User: Here are an N-acetyltransferase domain-containing protein from Enterococcus and a 65-residue minibinder designed against it. How does the binder sit?

Target: MVAIHISTPYSKEFFEAINLRKQLLDRKINYRKERRYVTLVAIHDNTMIGTASIQLFTPSVGRIKEIAVLPEFAEKDVESKLIHFAEKYLTNRSKSKSILFGKKLKNLSNTA

Starting binder: MNTYTEKFKLKPDDGLSYSFKLEFPKDISEDEADKKIKKNVSKIIKKLKSKGVNKFILYEREEEE

The two are predicted to dock like this:
């Protein structure tokens, strides 16, 4: 069972997520910028198996970036779970009822 | 002259997606890259907001199949 949650900035979990991303994506890390993002973690049996970052890019645009999942879990739906969590998070932060209306109507129309 | 290309998907909350790609100098700062992305995204959003679409999710890379 994979659990997804938001890590607390500068916690042990936060640094563990960034290190996992560094290993898997071979990218340089800017800790000042990473602190400003919302860092998601995916946990399986008390082991971190994946991570993603959410950037509040503009008031209208949330950005999902830097998705990384351990290779042995890559064929599970961990990436999809991270993305869906991030999408829910960004949708719930809407301060406009018109945006929420459009989202609900679209989802109902597209589920058929 | 050393550049790289990155692909993006901009998804409105109504489900319609728009893919685009941008070329960056390899020595570009993250702040300058973000400005270029914001400029491109703003053009797309202007058109979509006139149609009543107000919320967007930007994916830095397309999902692997």
């Amino acid at each position: 069972m994979v659990a997804i949650h938001i890590s607390t900035p500068y916690s042990k979990e936060f640094f563990e997520a960034i290190n996992l991303r560094k290993q898997l994506l071979d990218r340089k890390i800017n800790y000042r910028k990473e602190r400003r993002y919302v860092t998601l973690v995916a946990i399986h049996d008390n082991t971190m198996i994946g991570t993603a970052s959410i950037q509040l890019f503009t008031p209208s645009v949330g950005r999902i970036k830097e998705i990384a999942v351990l290779p042995e879990f890559a064929e599970k739906d961990v990436e999809s779970k991270l993305i869906h969590f991030a999408e829910k998070y960004l949708t719930n932060r809407s301060k406009s009822k018109s945006i929420l209306f459009g989202k609900k109507l679209k989802n109902l129309s597209n589920t058929a | 002259m050393n550049t790289y290309t990155e692909k993006f998907k901009l998804k409105p909350d109504d489900g319609l997606s728009y893919s685009f790609k941008l070329e960056f100098p390899k020595d570009i700062s993250e702040d300058e890259a973000d400005k270029k992305i914001k400029k491109n995204v703003s053009k797309i959003i202007k058109k979509l907001k006139s149609k009543g679409v107000n919320k967007f999710i930007l994916y830095e890379r397309e999902e692997e199949e």

Expert: Every structure and binding effect described here comes from computation, not from an experiment. The binder's third strand pairs with a target strand, Phe56, Leu58 and Glu60 making backbone hydrogen bonds to the target's Ser60, Gly62 and Ile64. Between them, Ile57 and Tyr59 reach the target's Ile64 and a neighbouring helix. The binder's own helix covers the target's Phe57 and offers Glu30, Asp31 and Asp34 to the target's Lys65, Lys33 and Arg63, respectively. This design is our initial reference, the running best on which each candidate is built and against which it is judged.

User: What do the binder mutations Pro12Asn/Glu30Phe/Leu58Gln do?

Expert: The candidate is predicted to bind worse, with no reliable pose. Phenylalanine cannot keep Glu30's bonds to the target's Tyr37 and Lys65, and glutamine makes a greasy contact with the target's Phe57 polar. Either could matter; Pro12 has no lasting contact.

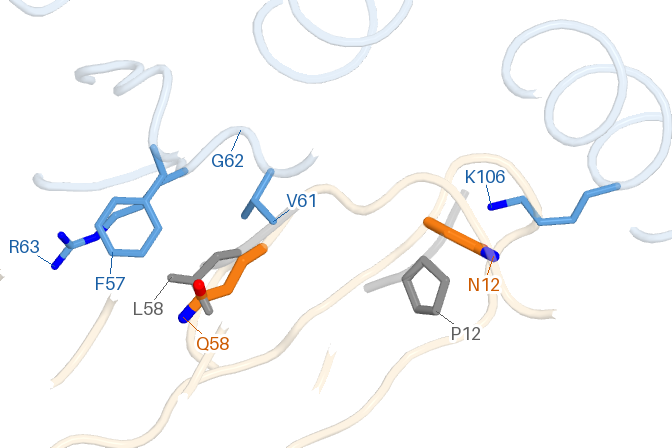
Leu58Gln and Pro12Asn overlaid on the reference pose with target Phe57 and Arg63, old side chains in gray, new in orange and target residues in blue. The close-ups each come from a single predicted structure, whose polar contacts are dashed; the description keeps to bonds found in a majority of the models.

User: And Lys38Glu/Lys55Tyr/Glu60Asp?

Expert: Predicted binding is worse, and the placement is uncertain. In the reference, Lys38 lies against the target's Phe57, Lys55 against its Ser94, and Glu60 pairs with its Arg63. All three change together, so none can be singled out.

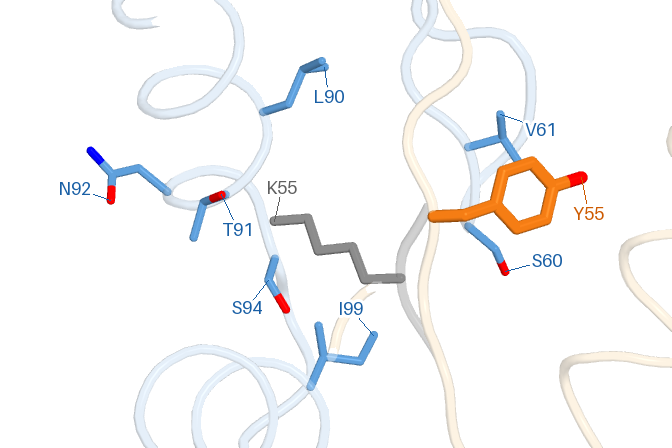
Lys55Tyr overlaid on the reference pose, with target Leu90 and Ser94.

User: What about Leu10Trp/Asp13Tyr/Val41Ala?

Expert: It is predicted to bind worse and finds no clear pose. Leu10 and Val41 only graze the target's Val61, and Asp13 has no stable contact, so the interface offers little explanation. The size changes may disturb the binder's own fold.

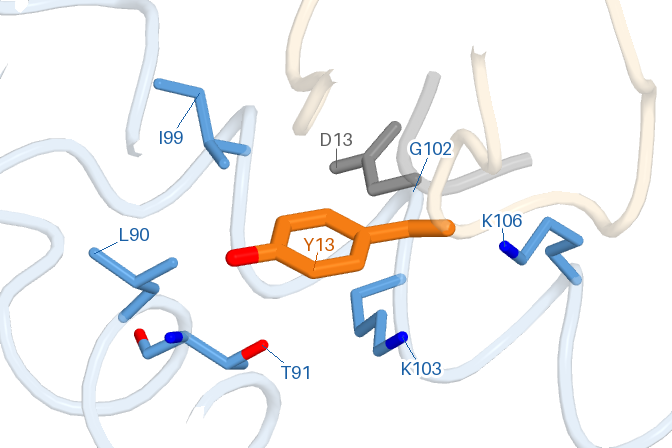
Asp13Tyr overlaid on the reference pose, with target Lys103 and Lys106.

User: How does Glu30Lys/Glu60Val/Glu63Lys fare?

Expert: Worse, by prediction, with no dependable docking. The binder's Glu63 has no regular partner, but Glu30 and Glu60 form salt bridges with the target's Lys65 and Arg63. Reversing one charge and removing the other probably suits this basic patch poorly.

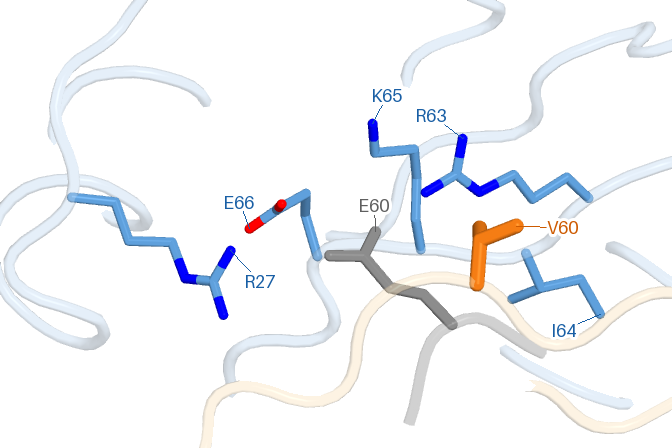
Glu60Val overlaid on the reference pose, with target Arg63 and Lys65.

User: Glu6Gln/Phe8Asp/Glu60Lys?

Expert: This one is expected to bind worse, its pose unresolved. Glu6 and Phe8 just brush the target's Arg27 and Arg63. Lysine at binder position 60 would swap attraction to that Arg63 for repulsion, a plausible cost, though the mutations are not separated.

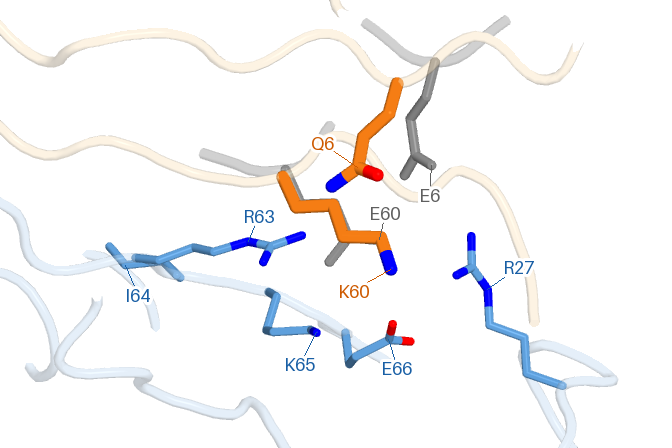
Glu60Lys and Glu6Gln overlaid on the reference pose, with target Arg27 and Arg63.

User: What happens with Phe8Ala/Asp31Ser/Leu58Met?

Expert: Modelled binding is worse, and no convincing complex emerges. Serine gives up Asp31's salt bridge to the target's Lys33, while methionine is floppier than the leucine resting on the target's Phe57 and Arg63. Shrinking Phe8 might also loosen the binder.

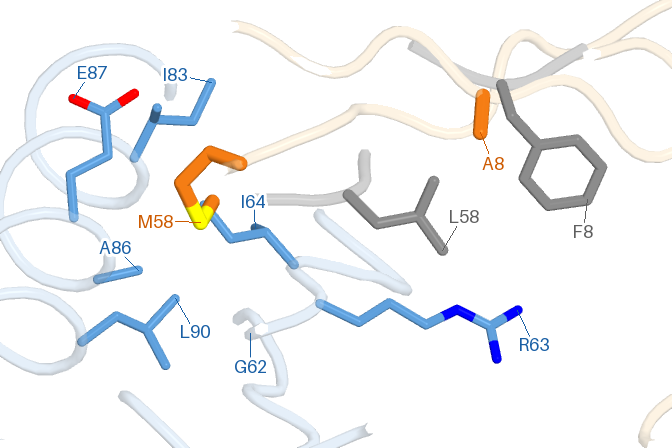
Leu58Met and Phe8Ala overlaid on the reference pose, with target Gly62, Arg63 and Ile64.

User: And Phe8His/Tyr59Leu?

Expert: The pair is predicted to bind worse, without a trustworthy pose. Tyr59 contacts the target's Ile64 and Ile83 and hydrogen-bonds to its Glu87. Leucine is greasy but has no hydroxyl, which may explain the loss, although Phe8 changes too.

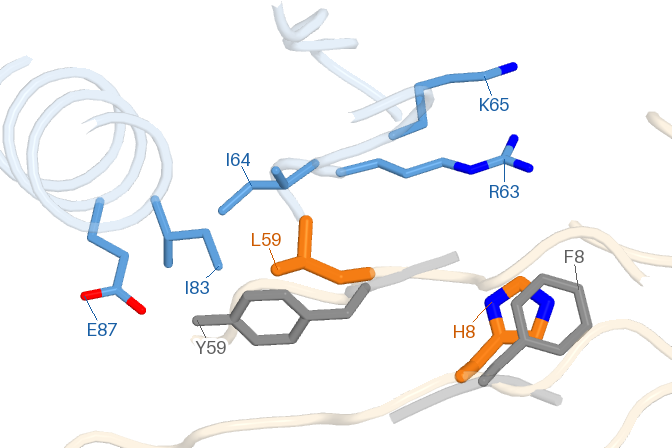
Tyr59Leu and Phe8His overlaid on the reference pose, with target Ile64, Ile83 and Glu87.

User: What of Glu6Asp/Lys11Glu/Phe56Leu?

Expert: The prediction is worse binding and an ill-defined position. Glu6 is marginal, but Lys11 skims the target's Glu87, which a glutamate could repel. Leucine could keep Phe56's backbone bonds, yet may cover the target's Val61 less well.

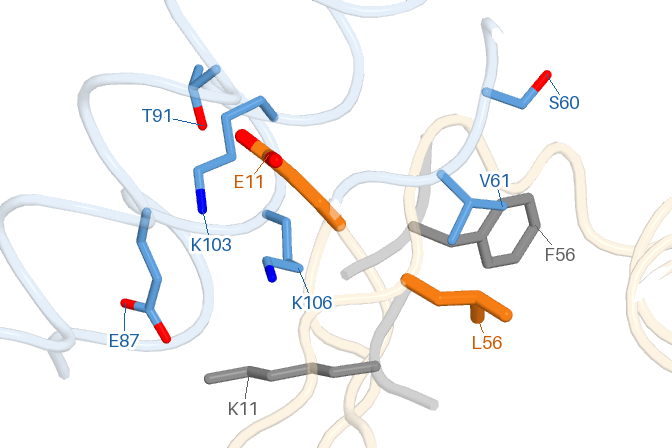
Phe56Leu and Lys11Glu overlaid on the reference pose, with target Val61 and Glu87.

User: Phe56Met/Tyr59Pro/Arg61Leu?

Expert: It is predicted to bind worse, with no settled pose. The binder's Arg61 has no firm contact, but the other mutations remove both aromatic rings from the pairing strand. Proline also lacks a backbone NH and tends to distort strands, making it a reasonable suspect.

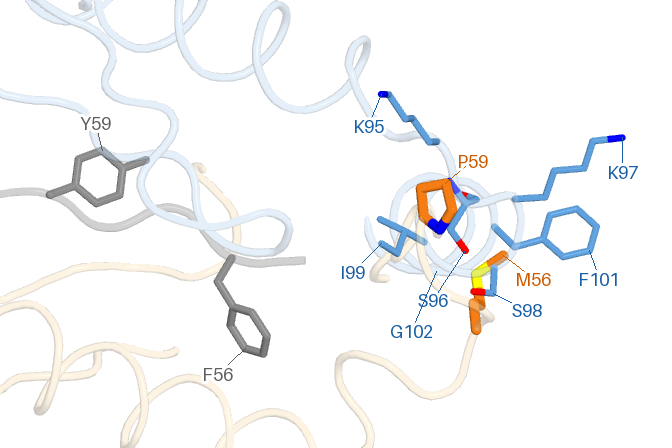
Tyr59Pro and Phe56Met overlaid on the reference pose, with target Ile99 and Phe101.

User: How about Asp34Arg/Tyr59Trp?

Expert: Binding is computed to be worse, and the docking is unclear. Arginine would put a positive charge where Asp34 pairs with the target's Arg63. Tryptophan is bulkier than Tyr59 and lacks its hydroxyl for the target's Glu87. Both could contribute.

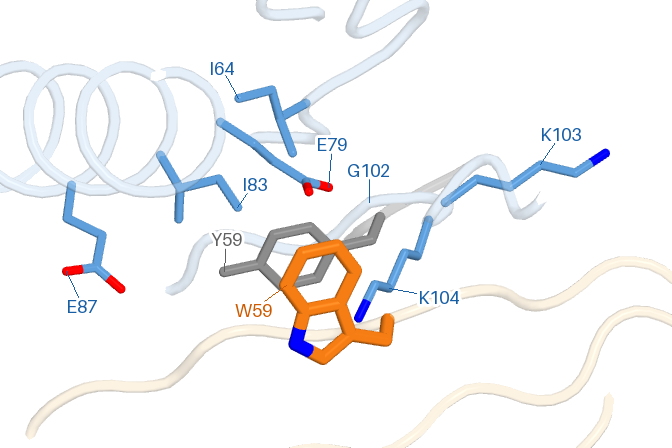
Tyr59Trp with target Ile64, Ile83 and Glu87.

User: And Lys38Leu/Glu60Asp/Glu62Tyr?

Expert: This candidate is predicted to bind far better and becomes the reference. Leu38 keeps the contact with the target's Phe57, where an uncharged, greasy side chain plausibly fits better. Asp60 retains the backbone bond and the salt bridge to the target's Arg63, but no longer sits close to the like-charged target Glu66. Tyr62 makes no lasting contact. The pose shifts, and the binder's Asp34 gains a hydrogen bond to the target's Gln55. Since Glu60Asp also appeared in a losing candidate, the credit stays with the combination.

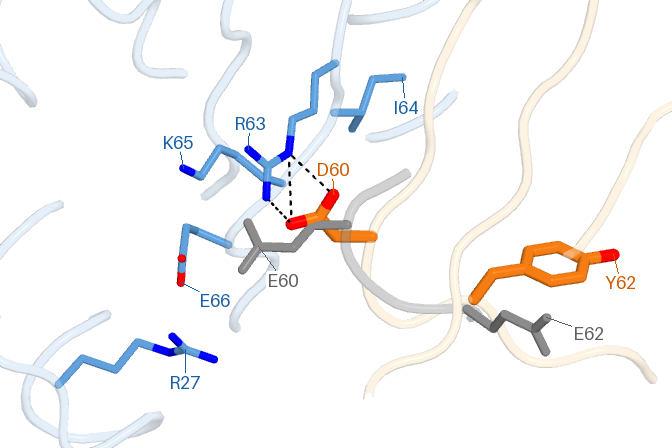
Glu60Asp and Glu62Tyr with target Arg63, Lys65 and Glu66.

User: What does Asp31Tyr/Leu38Lys/Phe56Ile do?

Expert: It is predicted to bind far worse, and the pose becomes unreliable. It removes the salt bridge to the target's Lys33, returns a charge beside its Phe57 and takes the ring off its Val61. The result fits a preference for Leu38 without isolating it.

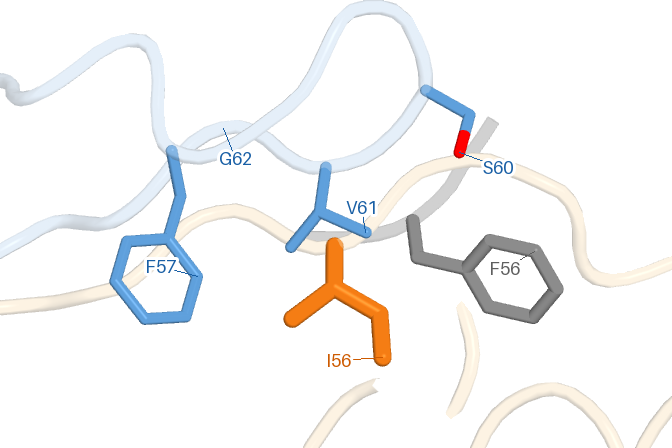
Phe56Ile overlaid on the reference pose, with target Ser60, Val61 and Gly62.

User: Asp34Gly/Leu38Tyr/Glu65Lys?

Expert: Far worse binding is predicted, with no clear placement. Glycine forfeits Asp34's contacts with the target's Gln55, Phe57 and Arg63 and may weaken the helix. Tyrosine might be too large for Leu38's spot. The binder's Glu65 has no stable partner.

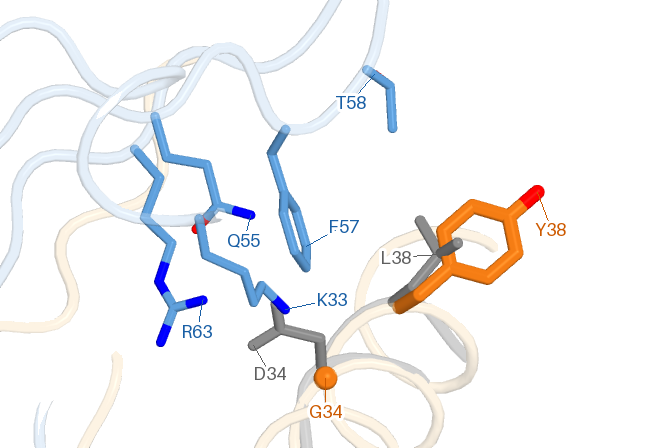
Leu38Tyr and Asp34Gly overlaid on the reference pose, with target Gln55, Phe57 and Arg63.

User: What about Ser19Tyr/Glu65His?

Expert: The pair is predicted to bind better, so it is carried forward as the reference. Neither position touches the target consistently before or after, and the contacts do not explain the gain.

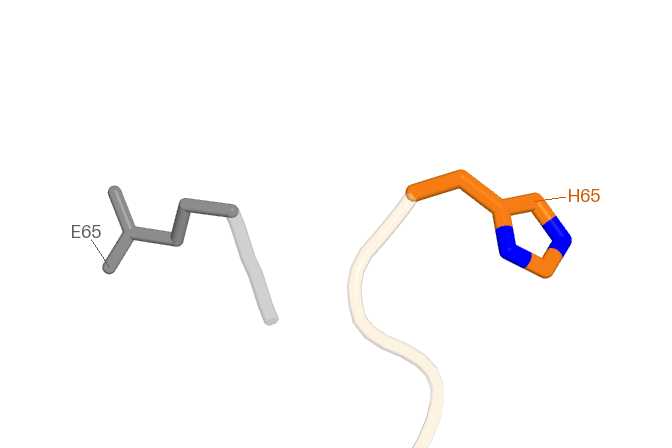
Glu65His with the previous binder overlaid on the new pose, and no target residue near enough to draw.

User: And Lys55Arg/Arg61Leu/Glu63Thr?

Expert: Predicted binding is better, making this the new reference. Arg55 keeps lysine's contact with the target's Ser94 and adds a hydrogen bond to it. In the previous reference, the binder's Arg61 sits near the target's Arg27; leucine removes that like-charge pairing, and Thr63 gains a hydrogen bond to the same arginine. Each could help, though Arg61Leu also featured in a losing candidate.

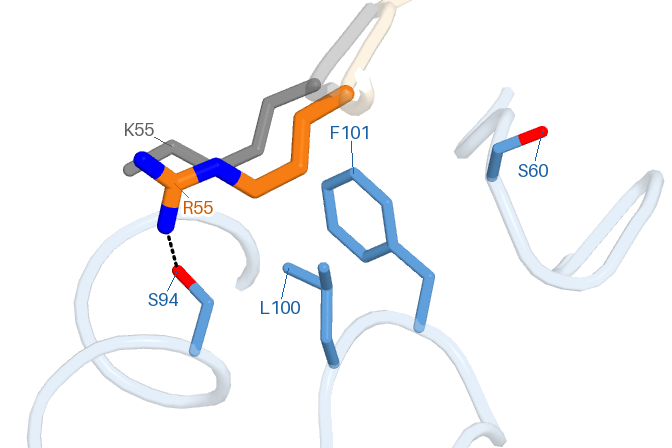
Lys55Arg with target Ser60 and Ser94.

User: How does Lys11Arg/Ile45Val/His65Gln do?

Expert: It is predicted to bind about the same, so the reference stays. Arg11 gains a salt bridge to the target's Glu87, and the binder's Val41 settles against the target's Val61. Val45, like isoleucine, only grazes that valine, and Gln65 has no regular partner. Extra contacts need not bring a net gain.

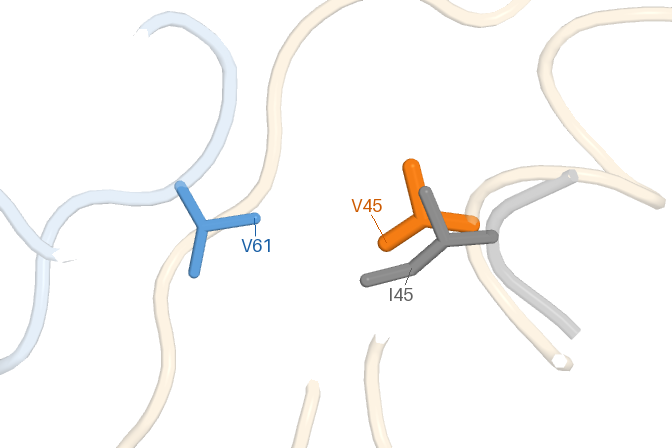
Ile45Val with target Val61.

User: Ile37Phe/Ile45Trp/Leu58Trp?

Expert: This is expected to bind far worse, with no credible pose. Ile37 and Leu58 both rest on the target's Phe57, and Ile45 lies at the edge of its Val61. Three larger rings probably overcrowd the space between the binder's helix, its strand and the target.

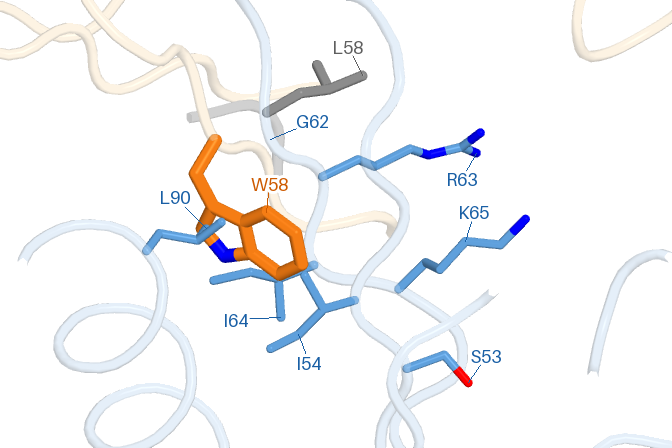
Leu58Trp overlaid on the reference pose, with target Gly62, Arg63 and Ile64.

User: And Lys49Phe/Phe56Tyr/Tyr59Trp?

Expert: It is predicted to bind far worse, its position undetermined. Phenylalanine cannot make the hydrogen bond that Lys49 now forms with the target's Ser60. Tyr56 adds a hydroxyl near the target's Val61, and Trp59 replaces the tyrosine bonded to its Glu87. Tyr59Trp has lost twice, but never alone.

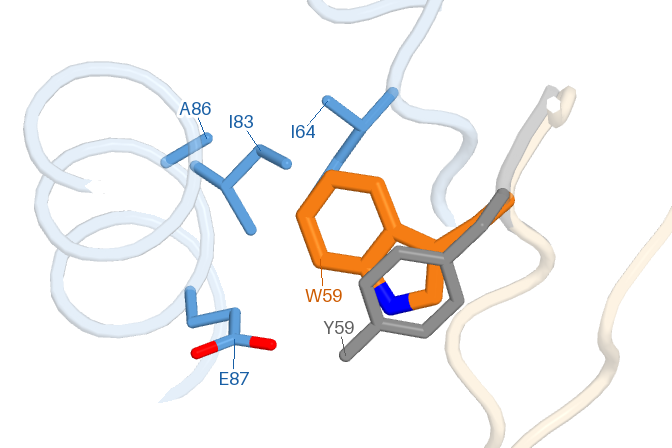
Tyr59Trp overlaid on the reference pose, with target Ile64, Ile83 and Glu87.

User: Which design comes out best overall?

Expert: The one carrying Ser19Tyr/Lys38Leu/Lys55Arg/Glu60Asp/Arg61Leu/Glu62Tyr/Glu63Thr/Glu65His. It is predicted to bind far better than the start, with a confidently modelled interface.

Final binder: MNTYTEKFKLKPDDGLSYYFKLEFPKDISEDEADKKILKNVSKIIKKLKSKGVNRFILYDLYTEH

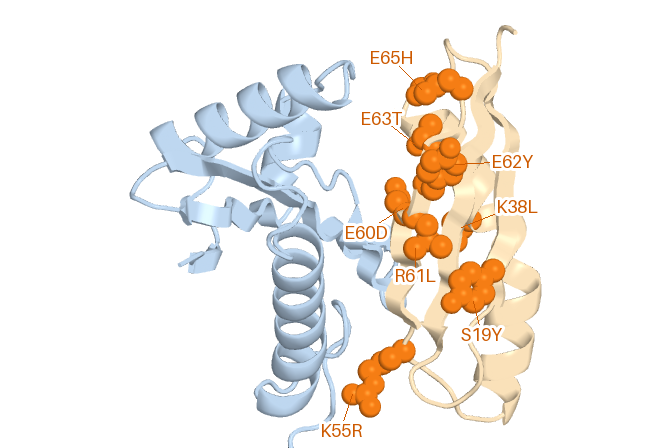
The final complex, with the target pale blue, the binder pale orange and side chains that differ from the start as orange spheres.

User: So what does this target want from a binder?

Expert: The predictions favor a strand paired with the target's Ser60, Gly62 and Ile64 through binder positions 56, 58 and 60. Along it, Phe56 covers the target's Val61, Ile57 meets its Ile64 and Leu90, and Tyr59 offers a ring to its Ile64 and a hydroxyl to its Glu87. The target's Phe57 suits medium-sized aliphatic side chains, here Ile37, Leu38 and Leu58.

They also favor acids at binder positions 30, 31, 34 and 60, facing the target's Lys33, Arg63 and Lys65, with the shorter aspartate at 60 staying clear of its Glu66. At the rim, the binder's Lys49, Arg55 and Thr63 hydrogen-bond to the target's Ser60, Ser94 and Arg27, respectively.

Because mutations came in groups, these preferences are inferences. They argue against positive charge facing the basic patch, bulkier rings around the target's Phe57, proline in the pairing strand, and replacing the binder's Phe56 or Tyr59.